A lysine holds out a positive charge from the strands of this site, with an isoleucine, a leucine and a tyrosine offering greasy surface nearby. The target is a peptidase S1 domain-containing protein from an unclassified Pseudanabaena, possibly just one domain of it, and the binder is an 85-residue minibinder. Nothing here is measured: all structures and binding effects are computational predictions.

Target: MNRWFALILIFIPMSVAAAEQQKSVPVQFQGEWNSNLKHCGTNLNDSRLILSAAHIQFYESNGPIKAIVTEGQFELALISKLSGEGGNWLSYRQYRLSADRSKLTDVTNENSKFVRYRCPKNSK

Starting binder: MDDDYFVYIEDDDDVSVYLGDDGFFISFGNASLYVDNDDNEVIFIYYDTKDKRFKFRKFSDVKDKSPAEMISLLKRYRKLFEELE

Predicted starting complex, target first:
């Protein structure tokens, strides 16, 4: 039963934190990330992560980001369709950005957190 | 998210539905549901205000559900998580 009237008159202030769907990855999360800054810009270890507005790239897989959900400026959940070694799969990852924006921690598994550091840009 | 389609429900909550050829995304308050027809998978995402973190659940037994059935599923899971707050 559709009740169009329900939308009209109740403005409940939503002062609590709320997850927001985004059309692109917010800029503070974008860039290259690596667990070892000496390996930035290379494939020398398997922790390399490149995030853009609509694409995610890992060491041996990559693909379009299909859903982007944020809470505040520092928490990000991504659903991506990854391609790699003979297949495609739906991937879920959630990240927490440090206050100084230098660390991006994969917190998908509460018991197995993984820290990446922001790589410097190679050129301007 | 090429397309969006808004559906308002009588319980005062906003529901946003984004329909695509290979799946769709439904958001409802602190909860979201992504359906991928290619993999026959559904991912439910919820921001838990008590634990202050995203939580998720994957479902692989939903390949024959319609968008209307998926909206009903999202509402049930959201209610379950919100009743614990």
């Amino acid at each position: 039963m559709n009740r169009w009237f329900a939308l009209i008159l109740i403005f409940i202030p939503m002062s609590v934190a709320a997850a927001e769907q985004q059309k692109s990855v917010p800029v503070q999360f974008q860039g290259e990330w690596n667990s070892n800054l000496k390996h930035c810009g290379t494939n020398l270890n398997d922790s390399r992560l490149i995030l853009s507005a609509a694409h995610i790239q890992f060491y041996e897989s990559n693909g379009p980001i299909k859903a982007i959900v944020t809470e505040g400026q520092f928490e990000l959940a991504l659903i991506s369709k990854l391609s790699g070694e003979g297949g495609n799969w739906l991937s879920y990852r959630q990240y927490r950005l440090s206050a100084d924006r230098s660390k991006l921690t994969d917190v998908t598994n509460e018991n197995s957190k993984f820290v990446r550091y922001r790589c410097p840009k190679n050129s301007k | 998210m090429d397309d969006d389609y808004f559906v308002y429900i009588e319980d005062d909550d906003d529901v946003s539905v984004y329909l695509g050829d290979d799946g769709f995304f439904i958001s409802f308050g602190n909860a979201s549901l992504y359906v991928d027809n290619d993999d026959n998978e559904v991912i439910f995402i919820y921001y838990d205000t008590k634990d202050k973190r995203f939580k998720f659940r994957k479902f692989s037994d939903v390949k024959d559900k319609s968008p209307a059935e998926m909206i009903s599923l999202l509402k049930r899971y959201r209610k379950l998580f919100e009743e614990l707050e």

The lysine is the target's K81, which the binder's D36, D38 and D39 meet with salt bridges. Each trial makes its swaps in the working design, the best binder so far.

With I9F and Y34F in place, the binder is predicted to fall far short of the working design. Binder Y34 rests against the target's K66, I79 and L90, while I9 has no lasting contact. Phenylalanine keeps the ring and drops the hydroxyl, but the variant cannot be placed reliably, so either swap could be responsible.

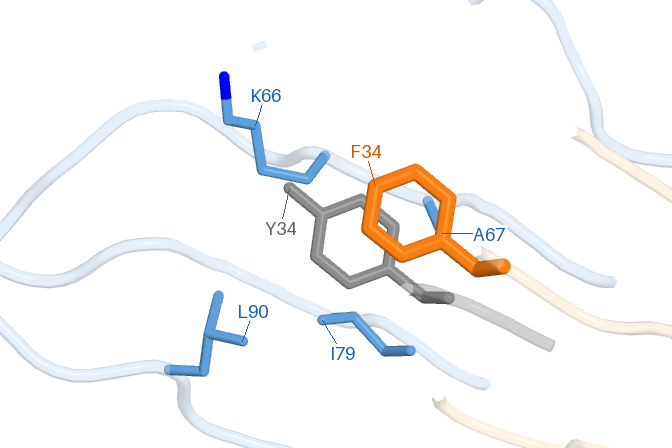
Y34F beside target K66, A67, I79 and L90, with the old side chain gray, the new one orange and the target's residues blue. In every panel, a dashed line is a polar contact in that particular model; the discussion ignores those that don't recur across predictions.

D12T with N30Q is a predicted loss for binding. Loop position 12 stays out of contact, while the longer Q30 lies against target V16 and A18, where N30 only grazed A17 to A19. The binder shifts, gaining contacts with target V69 and E75 but parting I43 from target L90 and F56 from target T108. New contacts need not repay displaced ones.

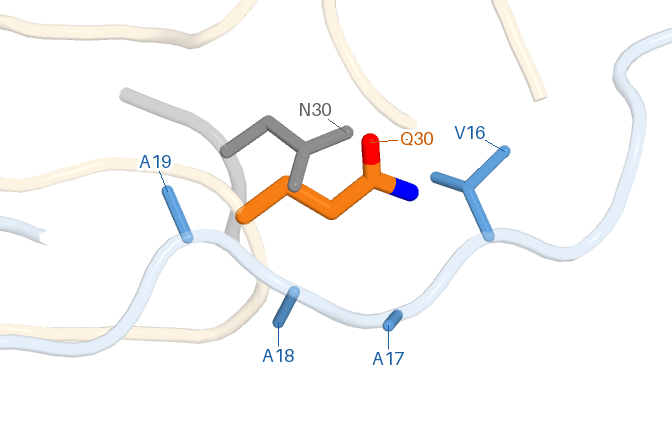
N30Q near target V16, A17, A18 and A19.

The variant carrying E10M and F54M is computed to be much the weaker binder. E10 has no regular partner, but F54 touches target A19, V69 to E71 and E75 to A77, and its backbone hydrogen-bonds to target Q94. No dependable pose remains, perhaps because flexible methionine replaces a flat, rigid ring poorly.

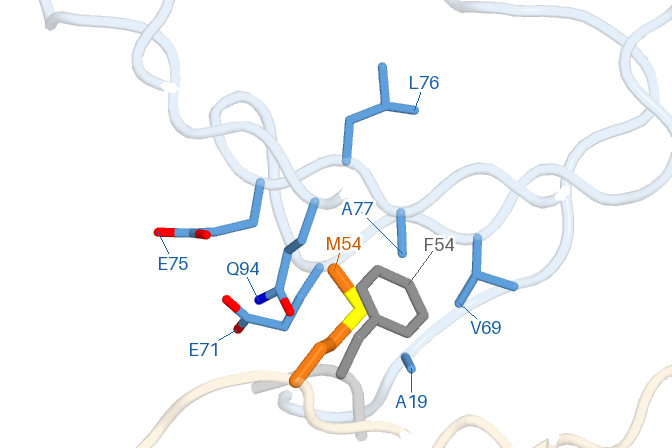
F54M among target V69, E71, E75, L76, A77 and Q94.

F25L and Y34V leave the modelled hold on the target looser. Binder F25 covers target Q21, A67 and V69, and Y34 covers the neighboring patch. Both replacements are hydrophobic but smaller, and the pose becomes uncertain, which suggests that greasiness alone is not enough.

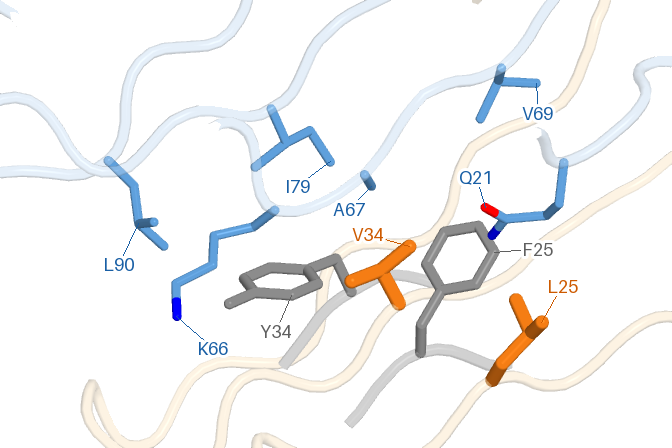
Y34V and F25L with target Q21, K66, A67, V69, I79 and L90.

For I45V with F54I, the predicted verdict is strongly destabilizing for binding. Binder I45 sits against target I79 and Y92, and valine shortens it by a carbon, while isoleucine removes the ring at 54. The variant has no convincing placement, possibly because both patches are underfilled.

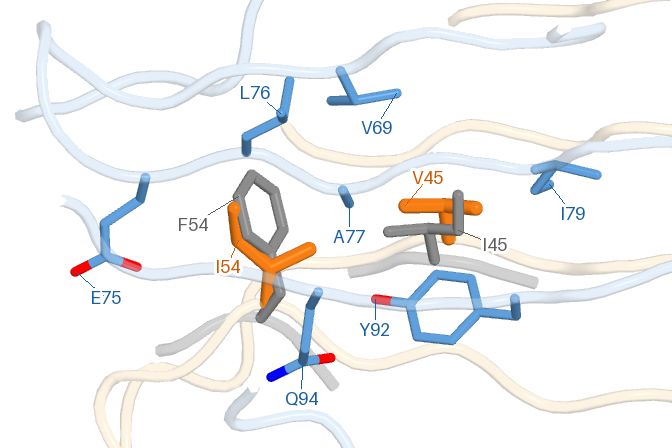
F54I and I45V, overlaid on the earlier pose, near target V69, A77, I79 and Y92.

With Y34F and E41A, the binder is expected to underperform the working design. Binder E41 only brushes target L90, so alanine removes little direct contact, yet the pose is again unreliable. Y34F has now fared poorly with two different partners, which hints that the hydroxyl matters without proving it.

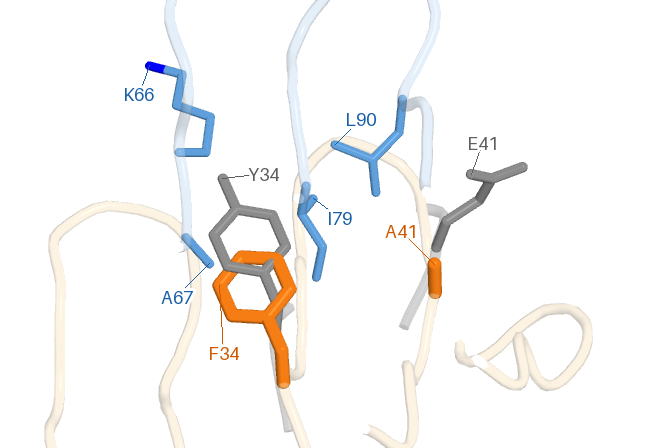
Y34F and E41A, overlaid on the earlier pose, by target K66, A67, I79 and L90.

Y18H with N30F is a large predicted loss. Binder Y18 leans on target Q21, and histidine offers a smaller ring. Phenylalanine adds bulk where N30 skims the target's A17 to A19. Without a trustworthy pose, neither effect can be traced.

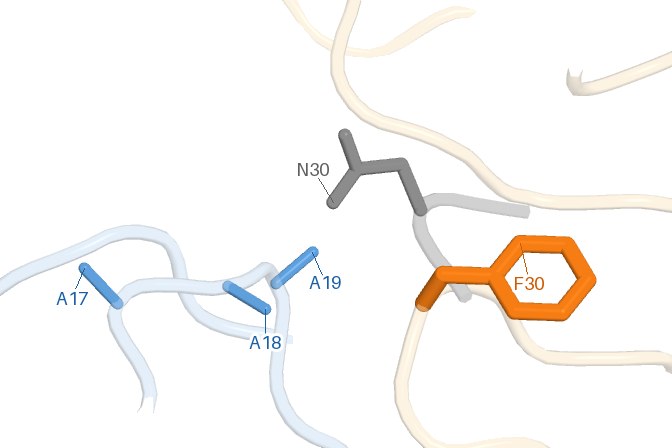
N30F beside target A17, A18 and A19.

Built from the same design, the Y34R and E41R variant is predicted to bind far more weakly, and it finds no clear pose. The swaps put positive charge where the binder met target K66, I79 and L90. Arginine is probably a poor match for hydrophobic surface flanked by lysines.

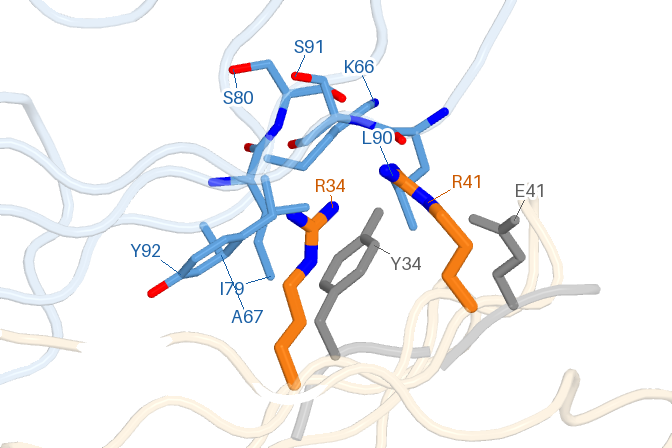
Y34R and E41R, overlaid on the earlier pose, near target K66, I79, L90 and Y92.

E10D and D39N loosen the computed grip. Position 10 remains out of contact. Binder D39 forms a salt bridge with target K81 and a hydrogen bond to the L90 backbone, whereas the similarly shaped but neutral N39 hardly reaches either. The binder shifts and F56 leaves target T108, so the missing charge is the likelier cause.

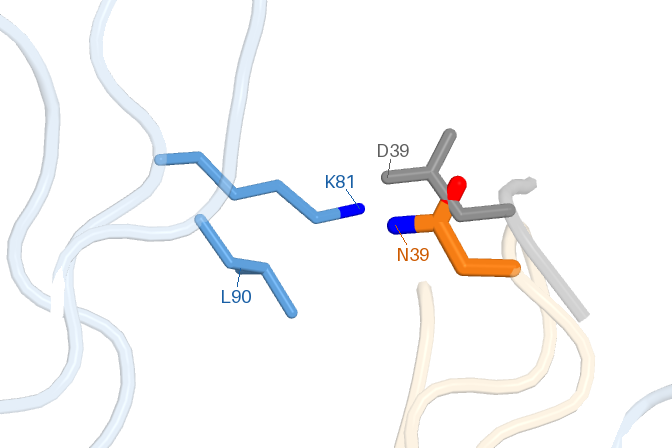
D39N by target K81 and L90, with the old binder overlaid on the new pose.

The prediction for F25T with I43L is a sharp destabilization of binding. Small, polar threonine replaces the ring over target Q21, A67 and V69, and leucine moves the branch point of a side chain nestled against target I79, L90 and Y92. Either could spoil the fit, and no pose is well supported.

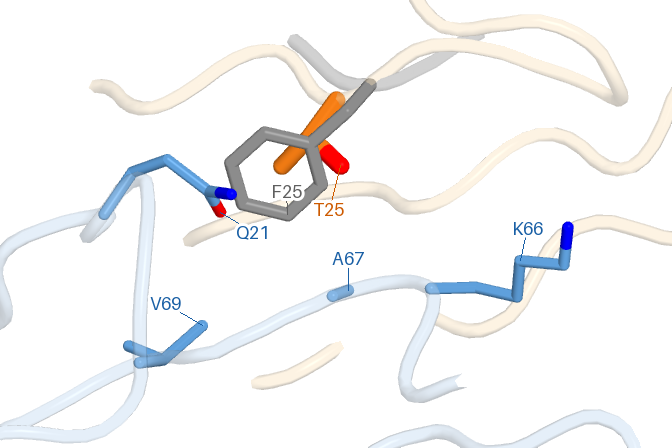
F25T facing target Q21, K66, A67 and V69.

With D38E and V42A in place, the binder is predicted to outbind the working design. E38 keeps the salt bridge that D38 made with target K81, and position 42 has no sustained contact before or after. Glutamate's extra reach may ease the pairing, but the contacts do not explain the gain. Both swaps enter the working design.

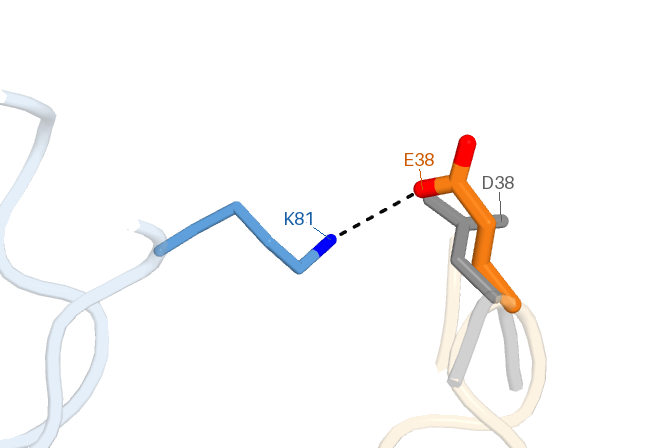
D38E next to target K81.

D36E with F54L is a heavy loss for modelled binding. E36 still pairs with target K81 but gives up D36's contact with target L90. L54 retains target V69, E71 and the backbone bond to Q94, yet loses T70 and E75 to A77. As the binder shifts, I45 gains target V69 and A77, but E38 loses its salt bridge, Y34 leaves target L90 and N30 loses a hydrogen bond to target A19. Leucine seems too small to do the ring's job.

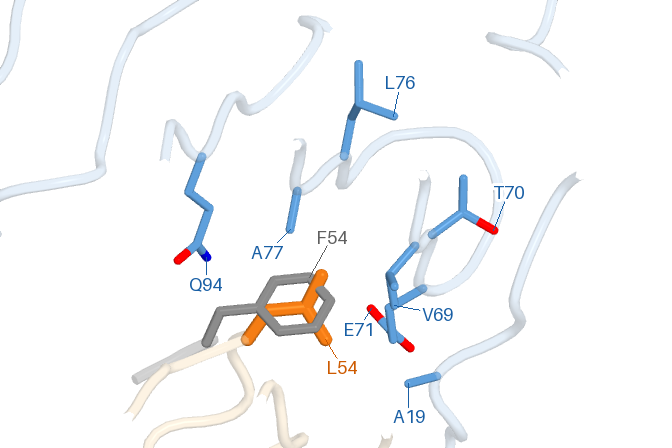
F54L among target V69, T70, E71, L76, A77 and Q94.

The G29E and I43E variant is predicted to be the weaker binder by a wide margin. G29 only just meets target A19, while I43 lies on the hydrophobic surface of target I79, L90 and Y92. Burying a carboxylate there would be costly, though with the pose unresolved this remains an inference.

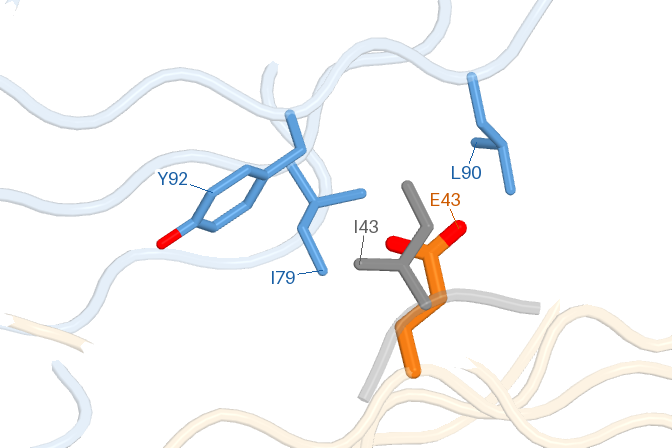
I43E against target I79, L90 and Y92.

F25L and I45A leave the expected hold far looser. Leucine again replaces the ring over target A67 and V69, and alanine removes most of the side chain that meets target I79 and Y92. The variant has no credible pose, as with every earlier reduction at either position.

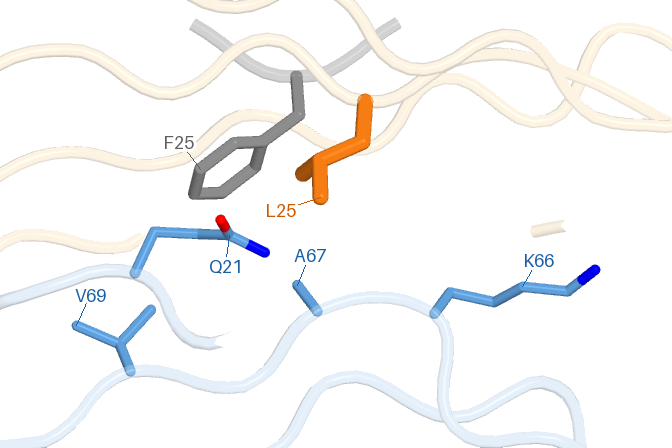
F25L near target Q21, K66, A67 and V69.

For E41R with F54R, the computed verdict is strongly destabilizing. E41 makes only passing contact with target L90, whereas F54 is surrounded by target residues. Arginine at 54 might seem suited to target E71 and E75, but no reliable pose emerges. Its charged tip probably cannot stand in for a ring against target V69 and A77.

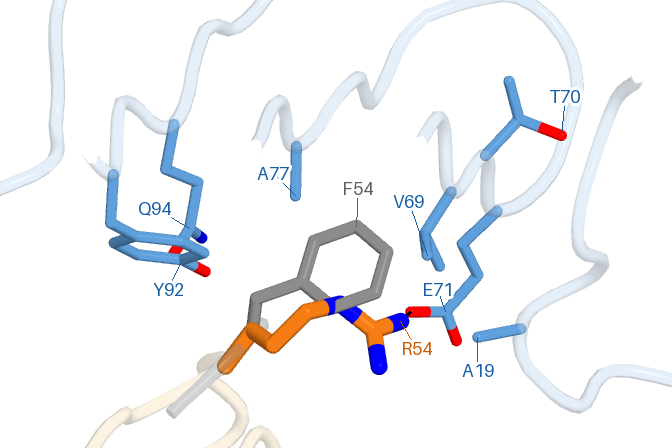
F54R among target V69, T70, E71, A77, Y92 and Q94.

With D51R and R53T, the binder is predicted to outperform the working design. Position 51 makes no persistent contact either way. R53 lay against target E110, while the shorter T53 hydrogen-bonds to target Q94, which also binds the backbone of F54. Binder Y34 gains target A67 and I45 gains target A77, although F54 loses target E71. The new bond may seat the strand better, but neither swap is tested alone. Both are carried forward.

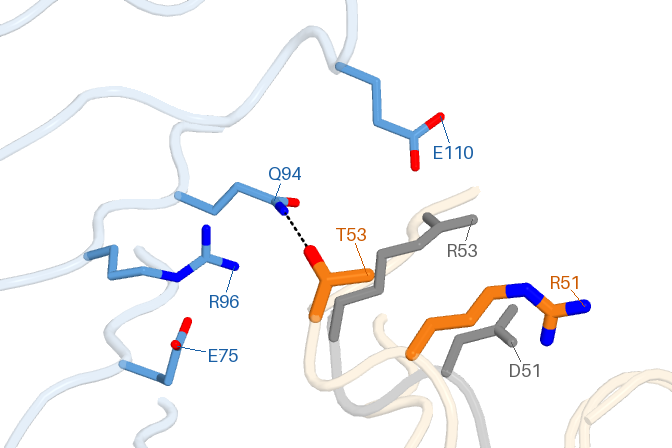
R53T and D51R near target E75, Q94, R96 and E110.

S27E with L80E is a predicted loss. Binder S27 has no regular contact, and E27 adds a hydrogen bond to the backbone of target Q21, but I45 loses target A77. Position 80, in the binder's helix, stays off the interface, so a charge there might act by unsettling the fold. The working design is unchanged.

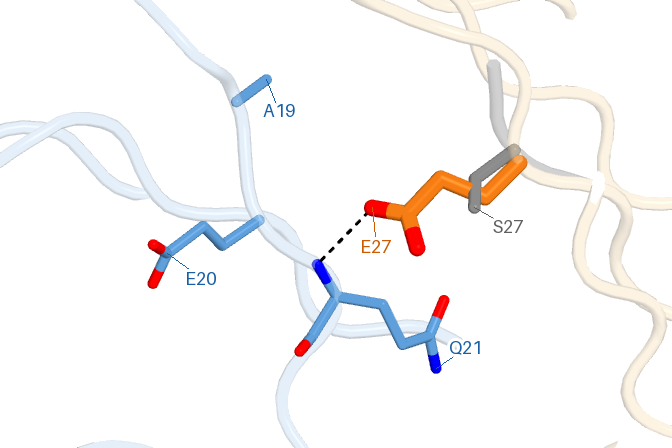
S27E beside target A19, E20 and Q21.

The best design carries D38E, V42A, D51R and R53T. It is predicted to bind far better than the start, with a confidently modelled interface.

Final binder: MDDDYFVYIEDDDDVSVYLGDDGFFISFGNASLYVDNEDNEAIFIYYDTKRKTFKFRKFSDVKDKSPAEMISLLKRYRKLFEELE

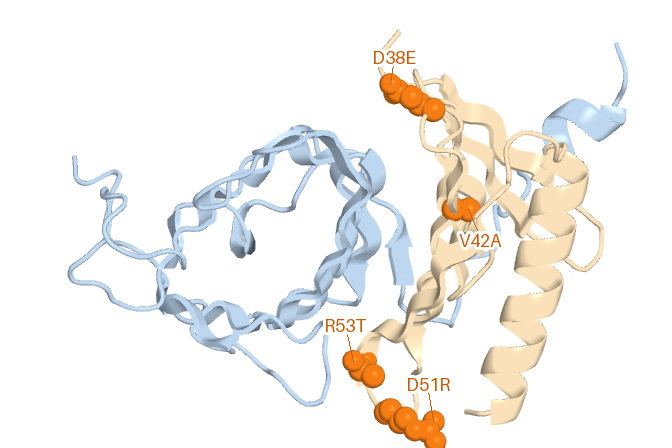
The final complex, with the target pale blue, the binder pale orange and the side chains changed from the start as orange spheres.

The predictions favor a binder whose strands cover this target's hydrophobic patches closely: phenylalanine at 54 against target V69 and E75 to A77, phenylalanine at 25 over A67 and V69, tyrosine at 34 by K66, I79 and L90, and isoleucines at 43 and 45 on I79 and Y92. Around that core, they favor acids at binder positions 36, 38 and 39 for target K81, with glutamate at 38, and a short hydrogen-bonding side chain at 53 for target Q94. They argue against shrinking the core side chains, putting charges in their place, neutralizing D39, or adding peripheral contacts at the core's expense. Because every swap comes paired with another, these preferences are firmest where several variants agree, as at 25, 34 and 54.